# Mutating a helical minibinder against an actinomycete transcriptional regulator

The starting design is an 88-residue minibinder that lays its second helix across a transcriptional regulator from Actinomycetes, with further contacts from its first helix and the connecting loop.

Target sequence: MSQATRWFARPYVAAESLDELRGPTRGTLTLPRRLDWGPRRPFDLNNDRHLVIMYETVLNEARQIEDVRQYINKQILVRLWDRLTLPPDVRRLWEERIPELRKRSAA

Starting binder: DVEDLIYELIKNMEIMRELLEELSEKFPDDDDEFFELRFEFKRFVYKAKVFLQEEEERKGEVSEEEIRRFNRILDKLYKKVERFVKRR

In silico complex, binder last:
Amino acid sequence: MSQATRWFARPYVAAESLDELRGPTRGTLTLPRRLDWGPRRPFDLNNDRHLVIMYETVLNEARQIEDVRQYINKQILVRLWDRLTLPPDVRRLWEERIPELRKRSAA
Amino acid sequence: DVEDLIYELIKNMEIMRELLEELSEKFPDDDDEFFELRFEFKRFVYKAKVFLQEEEERKGEVSEEEIRRFNRILDKLYKKVERFVKRR
Repeated sequence: MSQATRWFARPYVAAESLDELRGPTRGTLTLPRRLDWGPRRPFDLNNDRHLVIMYETVLNEARQIEDVRQYINKQILVRLWDRLTLPPDVRRLWEERIPELRKRSAA
Repeated sequence: DVEDLIYELIKNMEIMRELLEELSEKFPDDDDEFFELRFEFKRFVYKAKVFLQEEEERKGEVSEEEIRRFNRILDKLYKKVERFVKRR
């Protein structure tokens, strides 16, 4: 078994619909250590650079659906989707469950 | 061999992850430089995960040159972290 296969054996979680995603849209947010190793500084939700890495962090590190529902907002996710650096398995899982996310990166 | 290079990259990312976690206990939350170093490392990790997963899906050859390039970039980032610590 290759090391690459072991690296990606980690299960990914995705919501079944956008309506489950009720994360905050304003202010600052500190992710728990189980999601964001070592942070003491809140993300500024008005800063798109912060939002991109925060969303990448949650989508990559979430182990249960509540981690996603609590931190991801549906409108922000749709707006940022094509700007996120996500493993193919993550992108495919979410796009299969939530067709509204399907976009062409060339756009 | 390719497997050893992938193992090296993964091990080095874990070492950096542990280092940054240890440093987060020592430096204040409002340190902009430390925050930017964490951003840079997280972006690197996610790019590496995309690369490794794309190569695995091909069920074939992973480019040794590209793995070595990822390791070189990570080493440069490690040196940035070292300089950051020295300045404190």

One end of binder helix 2 meets the target's R41 and R49, near the target loop containing D36, W37, G38 and P39. Its middle crosses the target helix bearing I53, E56 and N60, and its far end reaches target residues T85 to R92. Binder helix 1 rests against the target's W7 and W37.

All the complexes here are computer models, so structures and binding outcomes alike are predictions rather than measurements. Each mutant is made from, and compared with, the best design so far, which I call the template.

## 1. R to K at position 17

The first mutant, R to K at position 17, is predicted to bind about as tightly as the template. Either side chain packs from helix 1 against target W37, suggesting that lysine can do arginine's job here. Binder K49 loses its hydrogen bond to target N60 at no evident cost. The template stays.

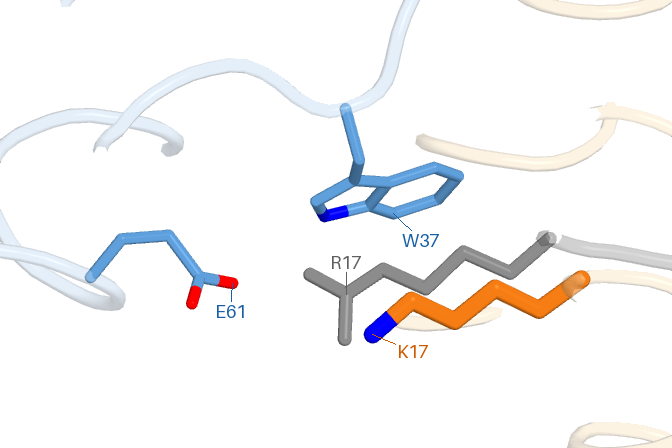
R to K at position 17 with target W37 and E61, showing the old side chain in gray, the new in orange and target residues in blue. Each close-up shows one of several predicted models, with close polar atoms joined by dashes; the text goes by what most predictions agree on, which may be fewer bonds.

## 2. S to A at position 24, D to N at position 29

The mutant with S to A at position 24 and D to N at position 29 is expected to bind about as well as the template, which is kept. Alanine gives up serine's glancing contact with target G38 and R40. In the binder loop, D29 rests on target R40, whereas asparagine only brushes R40 and R41. These contacts seem to matter little here.

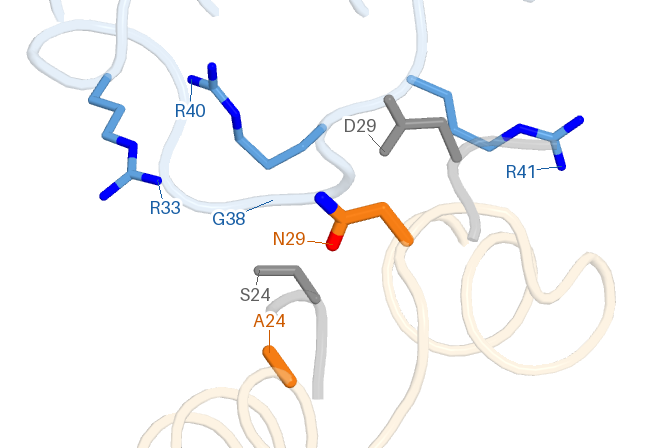
S to A at position 24 and D to N at position 29, with target R33, G38, R40 and R41.

## 3. Q to N at position 53

In this binder, Q to N at position 53 reduces predicted binding. The glutamine, late in helix 2, lies against target F8, P88 and D89, hydrogen bonding to both the side chain and backbone of D89. Asparagine is one carbon shorter and may not reach, though the mutant cannot be placed reliably enough to check.

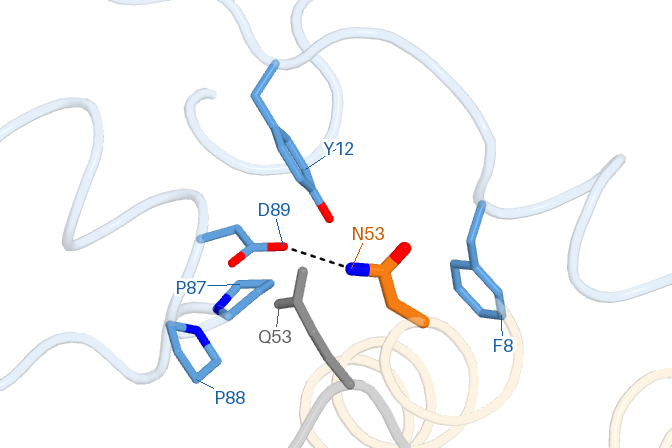
Q to N at position 53, with target F8, P88 and D89.

## 4. K to Y at position 49

Carrying K to Y at position 49, the binder forms a weaker modeled interaction than the template. The lysine runs along target W7 and hydrogen bonds to target N60. A rigid ring may fit poorly where a flexible chain sits, but the mutant's pose is uncertain.

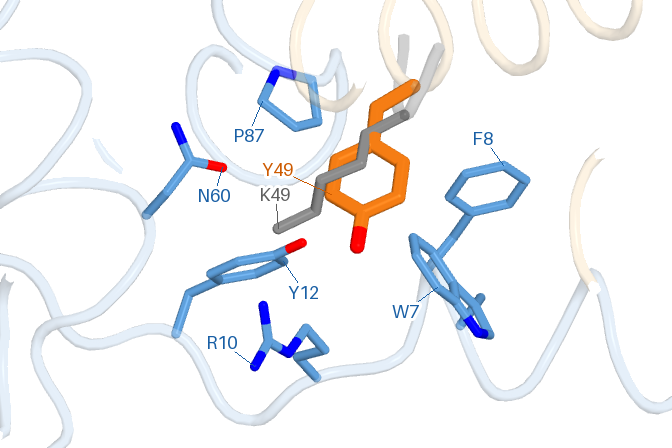
K to Y at position 49, with target W7, F8 and N60.

## 5. E to D at position 36, F to M at position 39

With E to D at position 36 and F to M at position 39 in place, the binder roughly matches the template in predicted affinity, and neither is adopted. The shorter acid keeps the salt bridge to target R49. Methionine retains phenylalanine's packing against target H50 and I53 while losing F43 and R49, so a flexible hydrophobic chain appears adequate.

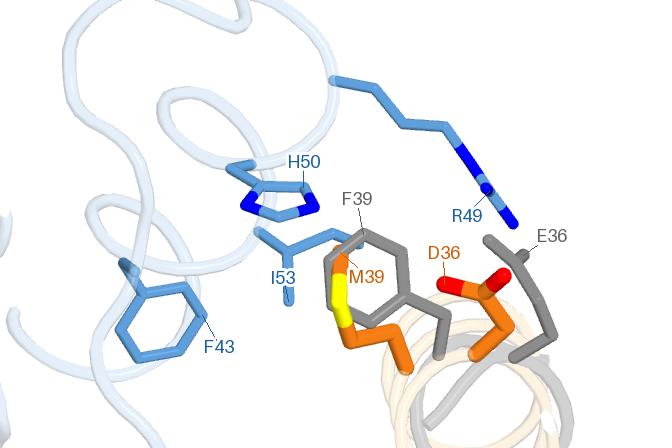
E to D at position 36 and F to M at position 39, with target F43, R49, H50 and I53.

## 6. K to I at position 42

For predicted binding, K to I at position 42 is harmful. The lysine, midway along helix 2, pairs with target D36 and lies against target W37 and I53. Isoleucine removes the charge and branches right beside the backbone. With no dependable pose, this mutant alone cannot tell us which difference matters.

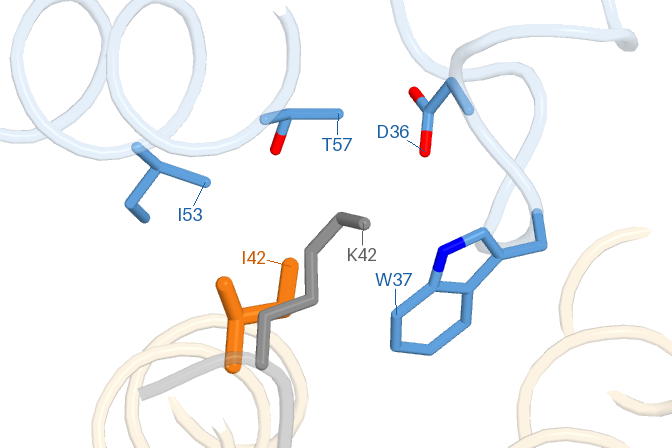
K to I at position 42, with target D36, W37 and I53.

## 7. E to Y at position 3

The mutation is E to Y at position 3, and the result is computed to be a looser binder than the template. The glutamate, at the start of helix 1, has no consistent target contact, and the mutant's placement is unresolved. The contacts don't explain this one.

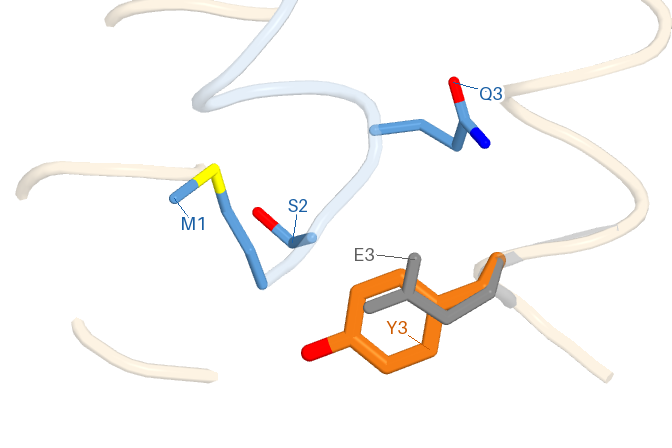
E to Y at position 3, laid onto the earlier design's pose, with target M1, S2 and Q3.

## 8. S to T at position 24

The variant with S to T at position 24 is predicted to associate about as readily as the template, so serine stays. Serine grazes target G38 and R40, and threonine grazes G38 and P39. The extra methyl group apparently finds little to hold.

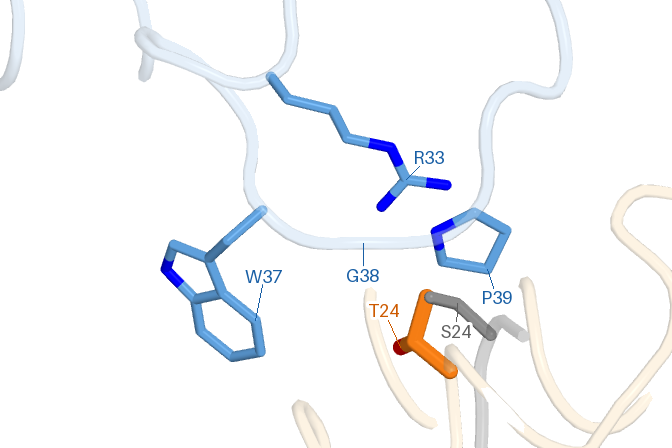
S to T at position 24, with target W37, G38 and P39.

## 9. F to G at position 39

Here, F to G at position 39 lowers modeled affinity. Glycine has no side chain to replace the ring nestled among target F43, R49, H50 and I53, and it also tends to destabilize helices. Either could contribute, although the mutant yields no trustworthy pose.

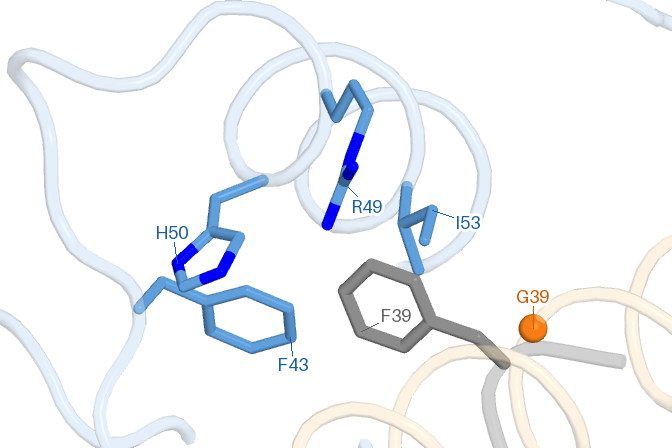
F to G at position 39, with target F43, R49, H50 and I53.

## 10. R to Y at position 38

Carrying R to Y at position 38, the binder is predicted to interact far more strongly, and it becomes the template. Arginine forms a salt bridge with target D36, hydrogen bonds to the backbone of target W37 and lies over G38 and P39. Tyrosine hydrogen bonds to D36 and packs along all of W37, G38 and P39, while binder F34 gains contact with P39. A flat ring with a polar tip probably suits this loop because it can cover the glycine and proline while still engaging the acid.

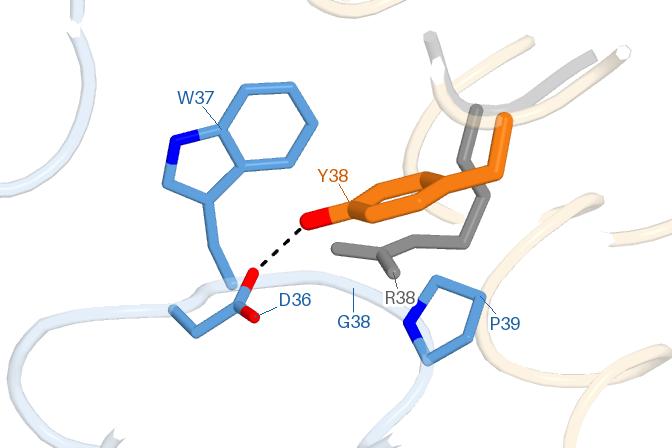
R to Y at position 38, with target D36, W37, G38 and P39.

## 11. R to E at position 43, Y to R at position 46

With R to E at position 43 and Y to R at position 46, the binder underperforms the template in predicted binding. Position 43 switches its salt bridge from target E56 to target R49. At 46, arginine turns a hydrogen bond with target E61 into a salt bridge and reaches target T85, but loses the ring's packing against target T57. New charge pairs are no guarantee of a gain, and this mutant alone cannot assign blame.

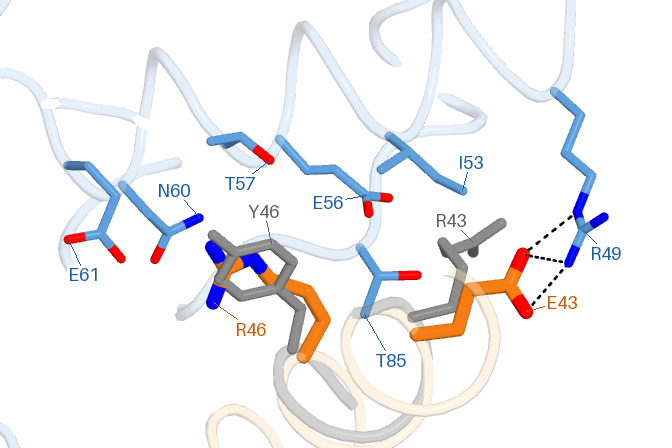
R to E at position 43 and Y to R at position 46, with target R49, E56, T57 and E61.

## 12. D to E at position 29, E to P at position 54

Together, D to E at position 29 and E to P at position 54 are harmful to computed binding. Either acid at 29 only skims the target. Position 54 loses its contact with target P88, and packing shifts around target W7 and D89. Proline may distort helix 2, since it cannot donate a backbone hydrogen bond, but its effect is not isolated.

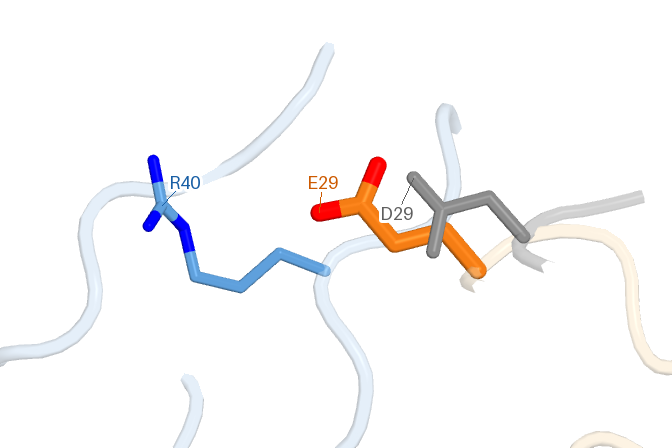
D to E at position 29, with target R40.

## 13. F to H at position 39

This time the mutation is F to H at position 39, giving a looser predicted binder than the template. Histidine keeps contact with target F43 and I53 but not R49 and H50. Farther along, binder V50 and E54 lose contact with target T85 and P88, respectively. Since methionine seems tolerated with reduced packing, histidine's polarity is a plausible cause.

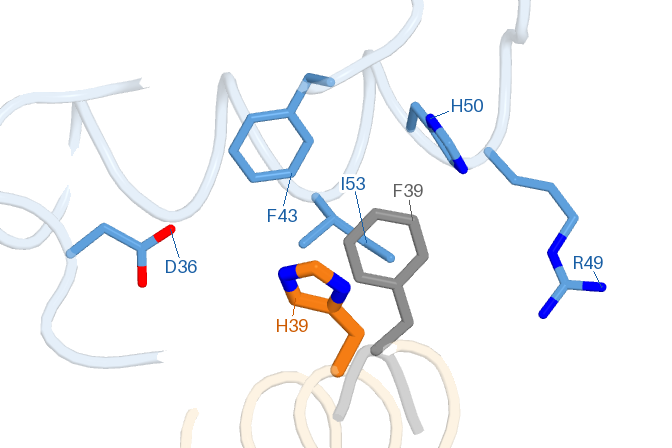
F to H at position 39, with target F43, R49, H50 and I53.

## 14. Y to K at position 38

The mutant with Y to K at position 38 is expected to bind less well than the template. Lysine only brushes target P39, giving up tyrosine's broad contact with the loop and its hydrogen bond to target D36. Positive charge near that acid seems a poor substitute for the ring.

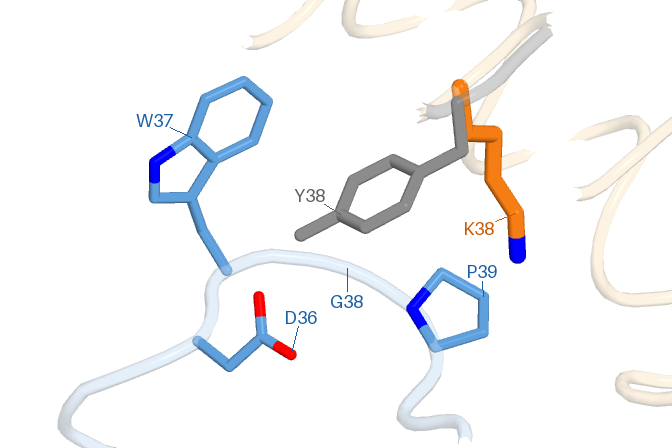
Y to K at position 38, with target D36, W37, G38 and P39.

## 15. R to E at position 43

On its own, R to E at position 43 boosts predicted binding and joins the template. Arginine's salt bridge to target E56 and hydrogen bond to target T85 give way to a salt bridge with target R49, while packing against target I53 persists. R49 may simply be the better-placed partner. Mutant 11 differs from this one only by arginine at 46, which points to that residue as its liability.

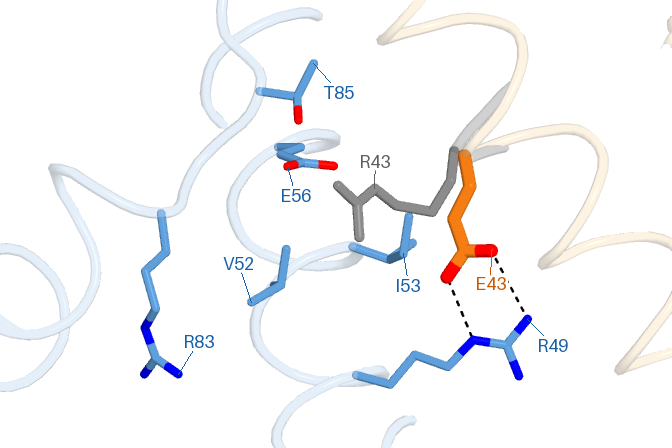
R to E at position 43, with target R49, I53, E56 and T85.

## 16. K to L at position 42, Y to F at position 46

Carrying K to L at position 42 and Y to F at position 46, the binder forms a stronger modeled interaction, and both mutations go forward. Leucine drops lysine's salt bridge to target D36 and hydrogen bond to target T57, but still packs against target W37 and I53. Phenylalanine keeps tyrosine's contacts with target E56, T57, N60 and T85.

Burying fewer polar groups may cost less in lost hydration, though neither mutation can be credited alone. Lysine's charge looks dispensable, so isoleucine's result in mutant 6 may reflect its shape or the different template.

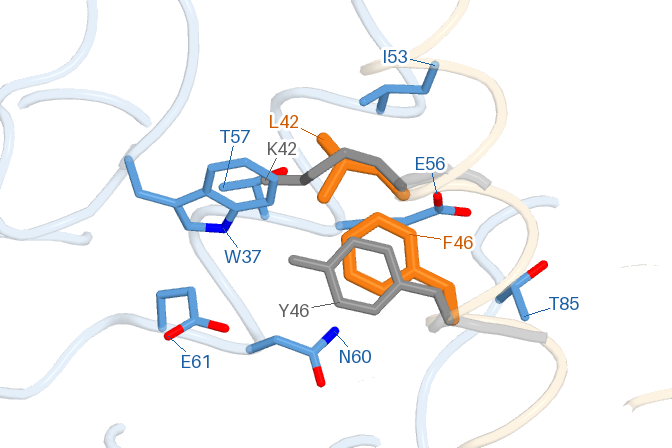
K to L at position 42 and Y to F at position 46, with target W37, I53, T57 and N60.

## 17. D to W at position 29, Y to T at position 38

With D to W at position 29 and Y to T at position 38 in place, predicted binding falls far below the template's. Tryptophan keeps the hydrogen bond to the backbone of target R40 and spreads over target P39 to P42. Threonine, however, touches only P39, and binder L20 and E21 lose contact with target W37. Removing tyrosine is the likelier cause, given mutant 14, but tryptophan may contribute.

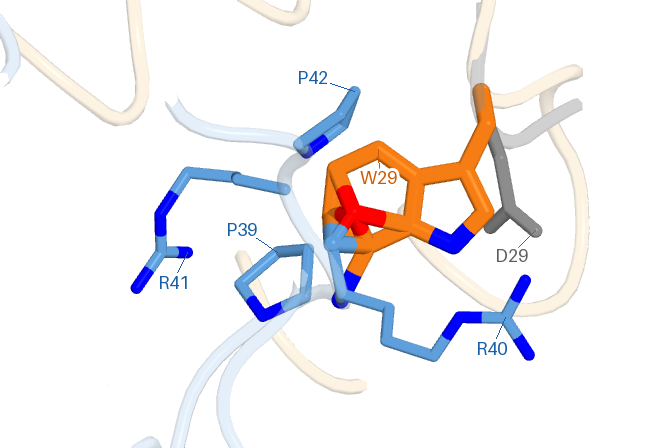
D to W at position 29, with target P39, R40, R41 and P42.

## 18. D to S at position 31, F to L at position 39

For predicted binding, D to S at position 31 with F to L at position 39 makes little difference, and the template stands. Either loop residue at 31 only grazes target R41. Leucine holds target R49 and I53 while losing F43 and H50, and binder K49 loses its hydrogen bond to target N60. Again, a sizeable hydrophobic residue seems sufficient at 39.

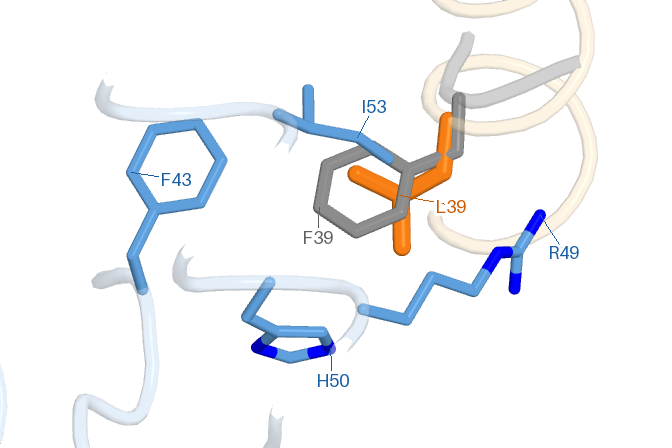
F to L at position 39, with target F43, R49, H50 and I53.

## 19. E to Q at position 57

The mutation is E to Q at position 57, and the binder is computed to be about as tight as the template, which is retained. Glutamate forms a salt bridge with target R92 but sits near the like charge of target D89. Glutamine gives up the bridge and hydrogen bonds to D89, while binder K49 gains a salt bridge to target E61. The gains and losses may cancel.

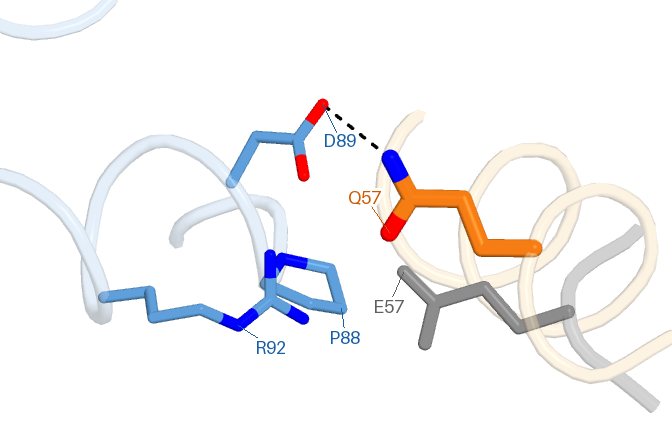
E to Q at position 57, with target P88, D89 and R92.

## The resulting design and what the target wants

The best design is mutant 16, predicted to bind far better than the start. It carries R to Y at position 38, K to L at position 42, R to E at position 43 and Y to F at position 46.

Final binder: DVEDLIYELIKNMEIMRELLEELSEKFPDDDDEFFELYFEFLEFVFKAKVFLQEEEERKGEVSEEEIRRFNRILDKLYKKVERFVKRR

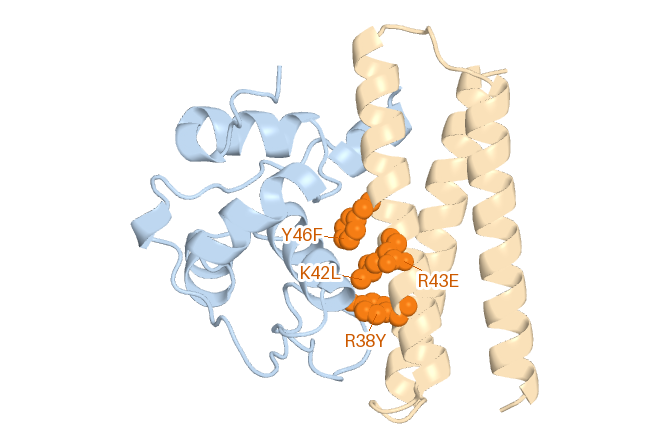
The whole final complex, with the target in pale blue, the binder in pale orange and side chains that differ from the start as orange spheres.

The predictions favor an interface carried by binder helix 2, with a largely hydrophobic middle. Position 38 gives the clearest signal, preferring tyrosine against the target loop from D36 to P39. Position 39 wants hydrophobic bulk against target I53: phenylalanine serves, as do methionine and leucine in the pairs tested. Leucine at 42 and phenylalanine at 46 are favored together, and glutamate at 43 complements target R49. Farther along, binder K49 and Q53 are worth keeping, although each faces only one alternative.

The models disfavor glycine or histidine at 39, lysine at 38, arginine at 46 and, in the starting design, isoleucine at 42 and tyrosine at 3. Threonine at 38 and proline at 54 are suspect but appear only in double mutants. The mild changes tried at binder positions 17, 24, 29, 31, 36 and 57 bring no predicted gain, so the fit against the target's W37 loop and I53 helix deserves attention first.